Target: chemotaxis protein CheW, from Pirellulales. Its sequence, which may be one domain of the protein, is MSTVTDSVAFVASSEVQLATFYVGEMLLGLEIDKVQEINRCLDVTTVPHAPNWVRGVINLRGDVVTVVDIRTVLGLDRATVTKDSRNLIVNVSGELVGLCVDRIADIITVKYEDVIPPPPNISAMDERFFSGVFTGETDIVAILNLEAALESGK
Binder: a 90-residue minibinder, whose starting sequence is HSNFRFKNLIKYIFLALIFLAEEGGKEEFYEILKEPDYEDFFKNILEIYKENGKKGKYNALLDLVEKVQNNEPVDKIIDALKNVIDELDQ

Computed backbone of the complex, before any changes:
């Protein structure tokens, strides 16, 4: 009885859907259930004296939501907003945050067994910003650890 | 216990300003709040609260803005800013 139940539960958790997006030349991913919505990088209200990694705040249906420049968070040069730029509105420990990304890519389904630990200094970034890496036939997807990336005391 | 400094960014900026004022920087605190970029920021946030029925947050922030505009004593402005922070915790 317990063996059958364990087998069913294991199969149910064997895959994960990732929302993918570009930051510079890197293809990153997040579990899709962390992404609440995607909107355009428009009408950002500048916050005086905010750190360089903050783009500002936006009105999300009456909530004032911080938008961060994910390039700067990951140690890259600050992004220039283009027509392809998007805000990924994500839930981080019960709070909404906007991630300004260079462009949205596909939603993909990956098997958990195909996700490996991030290699040291993945593309010159701190590997602790990532929870895993998925290698497809043509693409490498670095799975972002939101809490770790946004926790840096900068 | 999380170290997410981005959470409630506005609250943390205002707490830092109160800390400055309480550590003897009251004149600098006062001058910072009168800067044009803070004036613009407050106007934008007030509009968001007004348009979305956030009456408590709106009233607290409006009180702060009016006190700054009327050059009221720094201690009254500090108290008004503390009330804004209290409303952000709602």
Every structure and every effect on binding described here was computed by a structure-prediction model; none was measured.

### Candidate 1: K54L

K54L and its predicted consequence for complex formation with CheW: a loss. The best design so far remained the starting sequence.

The binder's Lys54 sits in the loop after helix 3, where it lay against the target's Gly62, next to the acidic Asp63. The change replaced a long, positively charged side chain with a nonpolar one, and the model no longer placed Leu54 with confidence. A likely reason is that a greasy side chain gains little beside glycine and an acid, whereas lysine's charge suits that neighborhood.

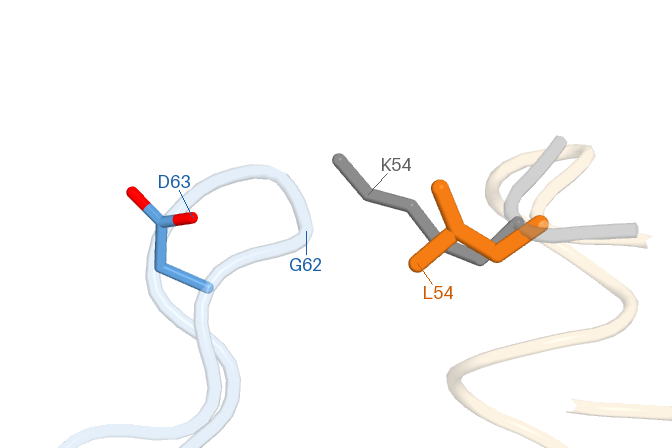
Close-up of K54L, with the old side chain in gray, the new one in orange and the target's Gly62 and Asp63 in blue. Dashes in these pictures mark polar contacts in a single prediction; the text goes by what most predictions agree on, which may be fewer bonds.

### Candidate 2: N8E/I13L/Y49I

N8E/I13L/Y49I, compared with the best design so far, was predicted to enhance affinity for CheW. It was carried forward as the new best.

Two of the changes lie in helix 1 and one in helix 3. Asn8 had only grazed the target's Glu95, and Glu8 made no lasting contact. Leu13 settled against the target's Pro48, which Ile13 had only brushed. Tyr49 had rested on the target's Val64, a contact Ile49 did not keep.

The whole binder also shifted. Its Phe6 left Trp53 and Leu150, and Lys7 left Glu95, while Asn3 reached Trp53 and Phe4 reached Val97 and formed a backbone hydrogen bond to Thr66. The new seating of the binder's first residues may account for the gain, but the three changes came together and none can be credited alone.

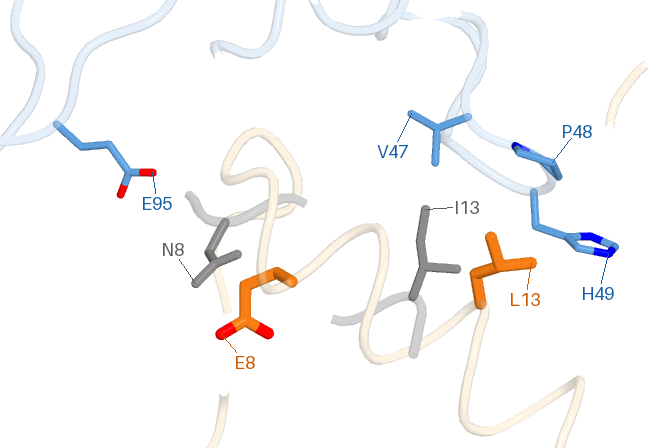
Close-up of N8E and I13L, with the target's Val47, Pro48, His49 and Glu95.

### Candidate 3: R5H/I45Y/Y58S

R5H/I45Y/Y58S was, the way I see it, a large predicted loss for binding. The best design so far was kept.

In that design, the binder's Arg5, in the loop before helix 1, formed a salt bridge with the target's Glu95. Ile45 in helix 3 touched Thr45, and Tyr58 in helix 4 covered Val64. With all three replaced, the model could not settle on a placement for any of the new side chains. Serine is much smaller than tyrosine and less able to cover a valine, which may be part of the cost, but the trial cannot divide the blame.

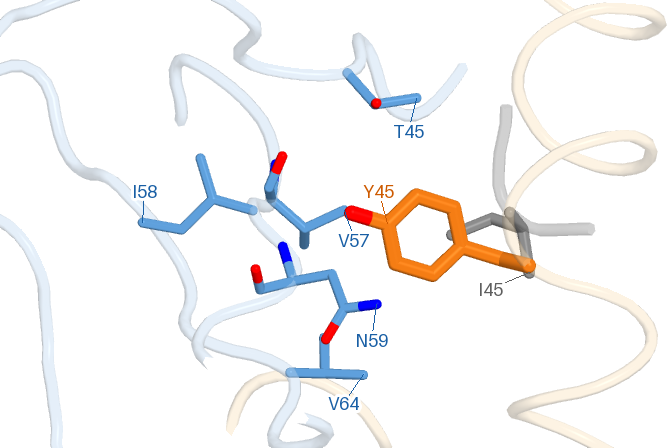
Close-up of I45Y, with the target's Thr45, Val57, Ile58, Asn59 and Val64.

### Candidate 4: R5M/L9F/K54E

A look at R5M/L9F/K54E gave a clear predicted call: it greatly reduces binding. The design from candidate 2 stayed in place.

Arg5 had paired with the target's Glu95, Leu9 in helix 1 had nestled against Val54 and Thr66, and Lys54 had lain along Gly62. None of the replacements was placed reliably. One plausible contributor is charge: K54E put a negative side chain close to the target's Asp63, where like charges would repel. How much Met5 or Phe9 added to the loss is unknown.

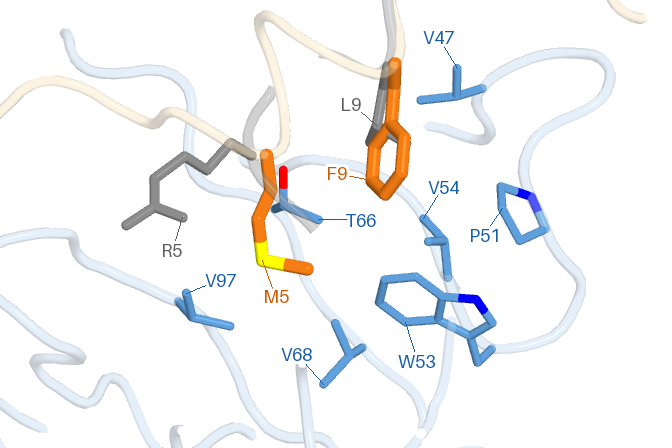
Close-up of R5M and L9F, with the target's Val47, Pro51, Trp53, Val54, Thr66, Val68 and Val97.

### Candidate 5: Y38K

Binding after Y38K was predicted to be far weaker. The change was not carried forward.

The binder's Tyr38, in helix 3, did two jobs at once: it lay against the target's Pro48 and hydrogen-bonded to His49. Lys38 found no dependable position. Since this was a single change, the loss belongs to it. Lysine has no aromatic ring to set against proline, and that is the probable reason it could not stand in for tyrosine.

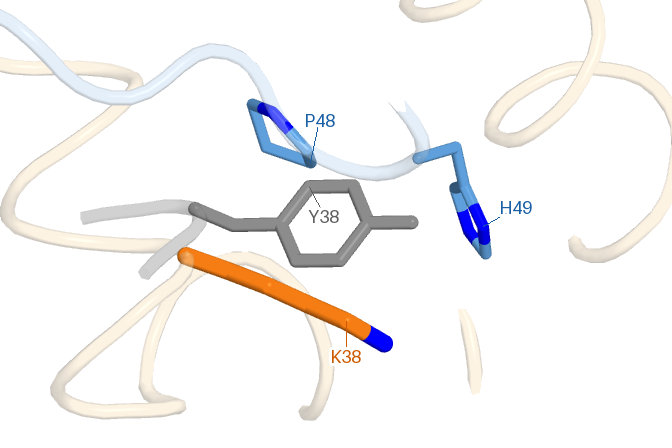
Close-up of Y38K, the variant laid onto the earlier design's pose, with the target's Pro48 and His49.

### Candidate 6: F6M

F6M and its predicted consequence for complex formation with CheW: a heavy loss. The best design so far was unchanged.

Since the shift in candidate 2, the binder's Phe6 at the start of helix 1 had been set against two strand valines of the target, Val57 and Val64. Methionine is also nonpolar, yet the model could not place it with confidence. Hydrophobic character alone was apparently not enough here; the broad, rigid ring of phenylalanine probably fills the site better than a thin, flexible chain.

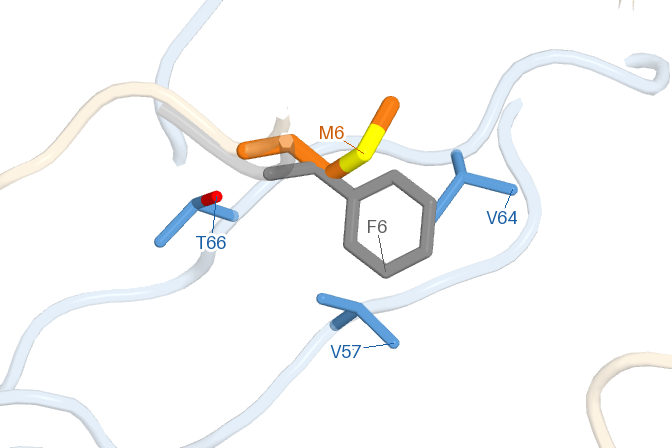
Close-up of F6M, with the target's Val57, Val64 and Thr66.

### Candidate 7: N52Y

N52Y, compared with the best design so far, was predicted to reduce affinity for CheW. Asn52 was retained.

Asn52 lies near the end of helix 3, where its side chain hydrogen-bonded to the backbone of the target's Gly62. Tyr52 still touched Gly62 and spread onto Asn59 and Arg61, but the hydrogen bond was gone. At the other end of the interface, the binder's Asn3 lost its contact with Trp53. More contact did not mean better binding in this case, perhaps because tyrosine is too bulky for a spot that a compact polar side chain fits.

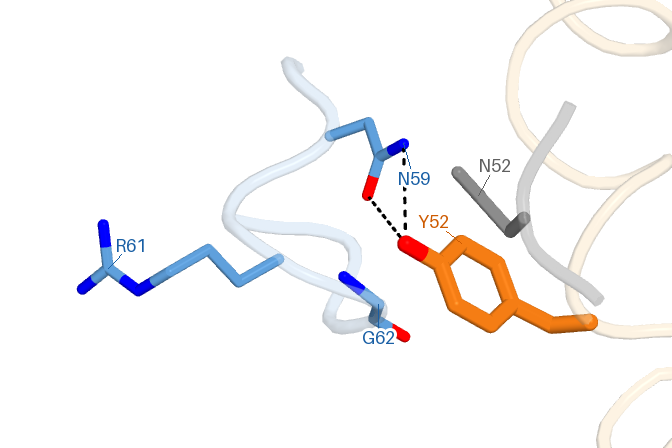
Close-up of N52Y, the old binder laid onto the new pose, with the target's Asn59, Arg61 and Gly62.

### Candidate 8: F4L

F4L was, the way I see it, a large predicted loss for binding. The best design so far still stood.

The binder's Phe4, in the loop before helix 1, reached into a nonpolar region formed by the target's Trp53, Val92, Val97 and Leu150, while its backbone hydrogen-bonded to Thr66. Leu4 could not be placed reliably. Leucine is just as greasy but smaller and lacks a ring, so it probably leaves part of this region unfilled.

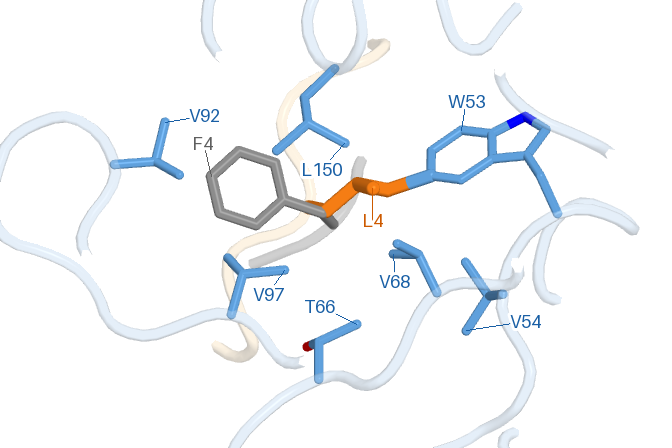
Close-up of F4L, with the target's Trp53, Val54, Thr66, Val68, Val92, Val97 and Leu150.

### Candidate 9: N3L/R5A/I48A

A look at N3L/R5A/I48A gave this predicted call: it reduces binding. None of the three changes was kept.

Leu3 held the target's Trp53 and added Pro51. Ala5 still touched Glu95 but could not form arginine's salt bridge. In helix 3, Ala48 stayed against Asn59 and gained a backbone hydrogen bond to it. Elsewhere, the binder's Leu9 met Val47, Asp37 met Pro48 and Lys54 paired with Asp63, while Asn52 lost its hydrogen bond to Gly62. The losses evidently outweighed these gains. The small Ala48 offers less nonpolar surface than isoleucine, which may have contributed, but the changes cannot be separated.

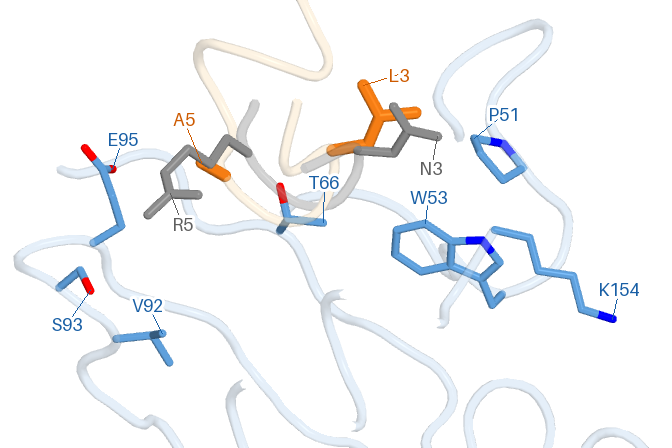
Close-up of N3L and R5A, with the target's Pro51, Trp53, Thr66, Val92, Ser93, Glu95 and Lys154.

### Candidate 10: H1S

Binding after H1S was predicted to be stronger. The change was carried forward.

His1, at the binder's very first position, had made no lasting contact with the target. Ser1 came lightly against Glu151, Ser152 and Gly153, near the target's C-terminal end. A small polar side chain is at home among such residues, but contacts this faint do not really explain the improvement.

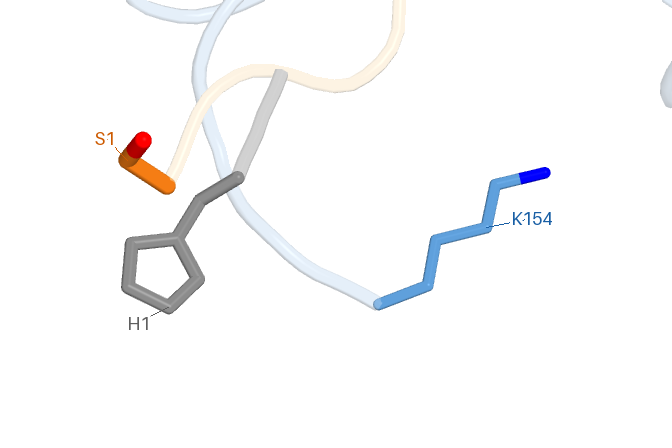
Close-up of H1S, with the target's Lys154.

### Candidate 11: N44K

N44K and its predicted consequence for complex formation with CheW: a large loss. The best design so far, now carrying Ser1, was kept.

The binder's Asn44, in helix 3, touched the target's Thr45 and hydrogen-bonded to it. Lys44 kept the touch but not the hydrogen bond. A long, charged side chain is probably a poorer partner for a small, neutral threonine than compact asparagine, although the contacts alone do not account for so steep a drop.

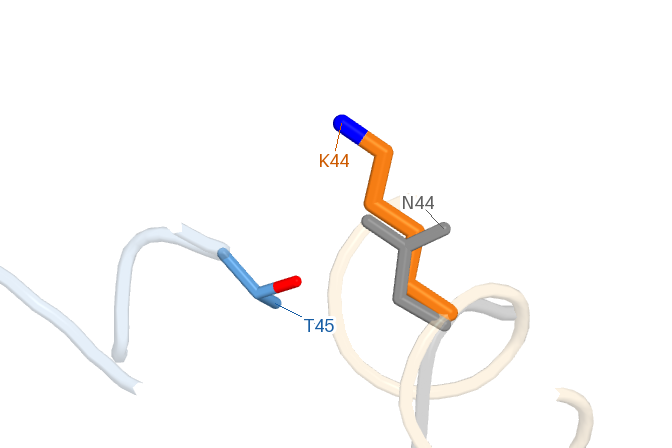
Close-up of N44K, with the target's Thr45.

### Candidate 12: I49Y

I49Y, compared with the best design so far, was predicted to enhance affinity for CheW. It became the new best.

This change restored the tyrosine that candidate 2 had removed from helix 3. Ile49 had made no steady contact; Tyr49 lay against the target's Val64 once more. Around it, the binder's Leu9 met Val47, Tyr12 met Pro51 and Glu35 hydrogen-bonded to His49. In exchange, Phe4 left Trp53, Leu13 left Pro48 and Tyr38 lost its hydrogen bond to His49. The larger aromatic side chain probably helps by reaching a valine that isoleucine did not. The result also suggests that Y49I was not what had helped candidate 2.

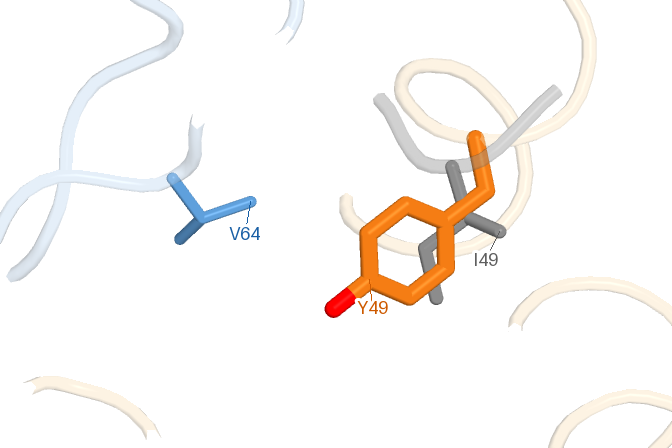
Close-up of I49Y, with the target's Val64.

### Candidate 13: D37E

D37E was, the way I see it, a predicted non-event for binding. Asp37 was kept.

Residue 37 opens helix 3 of the binder, at the edge of the interface. Aspartate only skimmed the target's Pro48, and glutamate did the same. The two carry the same charge and differ by a little length, so with so light a contact, little was likely to change.

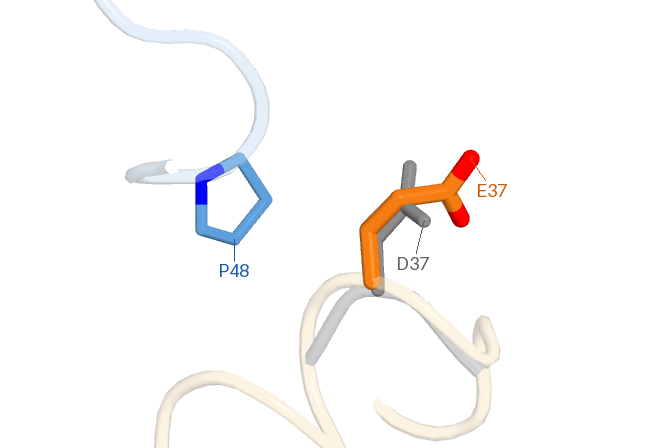
Close-up of D37E, with the target's Pro48.

### Candidate 14: N3V

A look at N3V gave this predicted call: it enhances binding. Val3 was carried forward.

Residue 3 lies in the binder's opening loop, against the target's Trp53. Valine held the same contact as asparagine, and the neighboring Phe4 regained Trp53 as well, while Leu9 let go of Val54. The probable advantage is polarity: a nonpolar side chain suits the face of a tryptophan better than asparagine's polar amide.

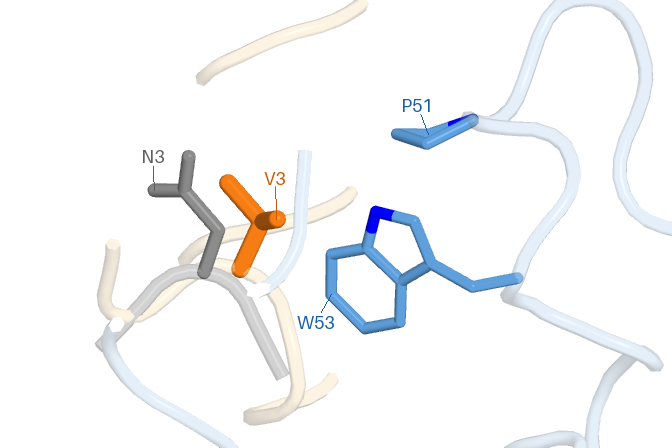
Close-up of N3V, with the target's Pro51 and Trp53.

### Candidate 15: L13F/I32L/D37H

Binding after L13F/I32L/D37H was predicted to be far weaker. The best design so far was left as it was.

Leu13 in helix 1 and Ile32 in helix 2 had both rested on the target's His49, and Asp37 on Pro48. Phe13 merely skimmed Pro48, Leu32 touched nothing steadily and His37 met Pro48 only faintly. The binder's Val3 gained Pro51 and Tyr38 a hydrogen bond to His49, but Glu35 lost its own bond to His49 and Phe6 its backbone hydrogen bond to Thr66. Weaker nonpolar cover around His49 is a reasonable explanation, though no single change can be blamed.

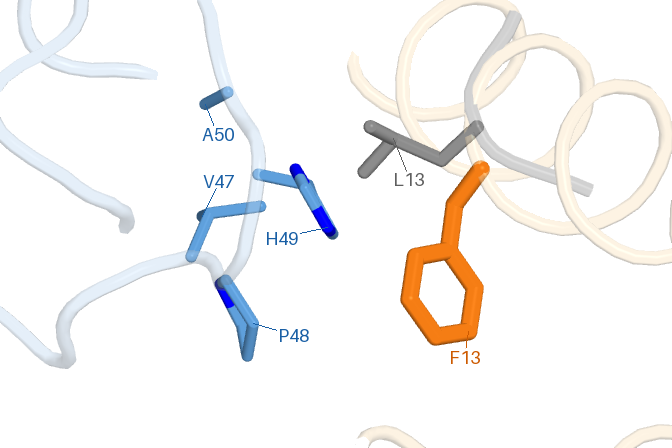
Close-up of L13F, with the target's Val47, Pro48, His49 and Ala50.

### Candidate 16: R5T/L15E/A16E

R5T/L15E/A16E and its predicted consequence for complex formation with CheW: a gain. All three changes were carried forward.

By this stage the binder's Arg5 touched the target's Glu95 without a salt bridge, and Thr5 maintained that touch. Residues 15 and 16, in helix 1, met the target neither before nor after. Nearby, Val3 exchanged Trp53's side chain for Pro51 and a backbone hydrogen bond to Trp53, while Phe4 gave up Val92 and Val97 and took up Val68. This rearrangement may underlie the gain, but the contacts do not show which change brought it about.

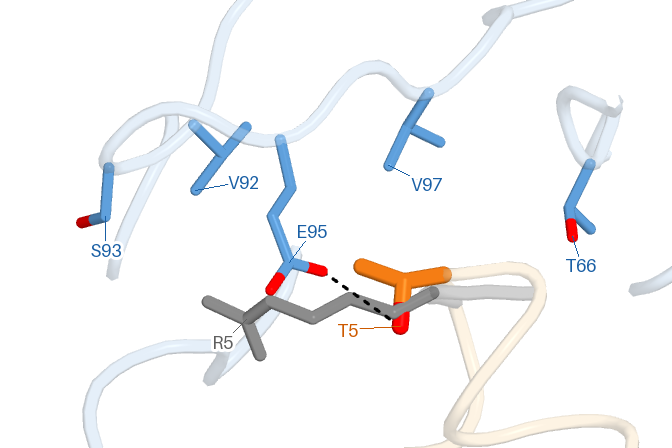
Close-up of R5T, with the target's Thr66, Val92, Ser93, Glu95 and Val97.

### Candidate 17: L13E/D37E/I48L

L13E/D37E/I48L, compared with the best design so far, was predicted to reduce affinity for CheW greatly. It was not carried forward.

Glu13 touched the target's Val47 and His49 and hydrogen-bonded to the backbone of Ala50. Glu37 lay on Pro48. Leu48 kept Asn59, adding a backbone hydrogen bond, but lost Gly62 and Val64, and the binder's Ile45 also left Val64. Leu9 gained Ala50, and Lys57 paired with Asp63. D37E had made no difference by itself earlier, so suspicion falls on the other two; the lost nonpolar contact at Val64 is one likely cost.

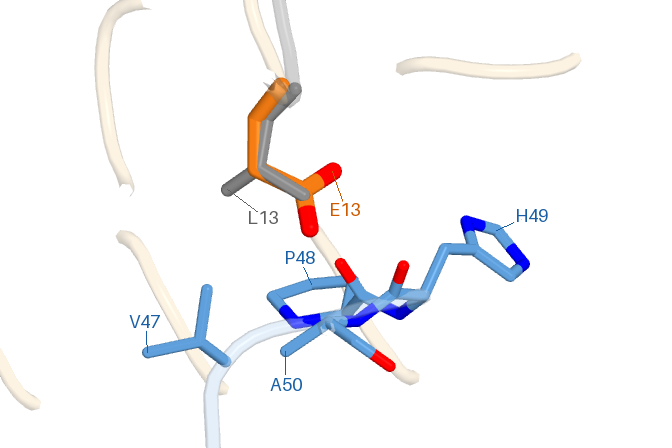
Close-up of L13E, with the target's Val47, Pro48, His49 and Ala50.

### The overall best design

The best design overall was the one from candidate 16, predicted to bind far better than the starting sequence, with a confidently modelled interface. Its sequence is SSVFTFKELIKYLFEELIFLAEEGGKEEFYEILKEPDYEDFFKNILEIYKENGKKGKYNALLDLVEKVQNNEPVDKIIDALKNVIDELDQ

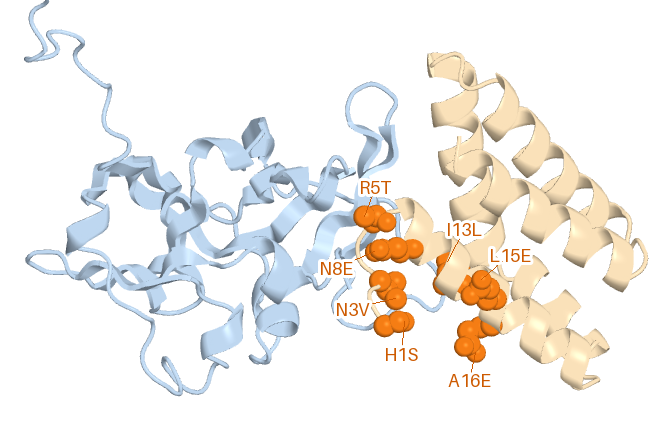
The whole final complex, with the target in pale blue, the binder in pale orange and the side chains that differ from the start as orange spheres.

### What CheW wants from a binder

The predictions favor a binder that sets aromatic side chains into the target's nonpolar surface. Phe4, among Trp53, Val68, Val73 and Leu150, and Phe6, on Val57 and Val64, carry much of the interface; leucine at the first and methionine at the second were each costly alone. Tyr38 belongs against Pro48 and His49, where lysine failed badly, and Tyr49 on Val64 did better than isoleucine.

Smaller positions have their own demands. Valine at residue 3 suited the Trp53 and Pro51 region better than asparagine. Asn44, beside Thr45, and Asn52, beside Gly62, are best left compact and uncharged: lysine at the first and tyrosine at the second both lowered predicted binding. Lys54 suits Gly62 and Asp63, and leucine there was worse; glutamate appeared only in a failed group, but its charge is a further reason for caution.

Other lessons are less certain. Leu13 and Ile48 look worth keeping, since every later replacement came in a group that lost, yet none was tested alone. Arg5 seems dispensable, because threonine appeared in a winning group, although histidine, methionine and alanine appeared in losing ones. Residue 37 tolerates aspartate or glutamate. Ser1 helped for reasons the contacts leave unclear, and the glutamates at 8, 15 and 16 touch nothing steadily, so their value is unproven.

Above all, the predictions favor avoiding lysine in place of the aromatic or compact polar residues of helix 3, and avoiding the trade of a well-filled aromatic contact for a merely greasy one.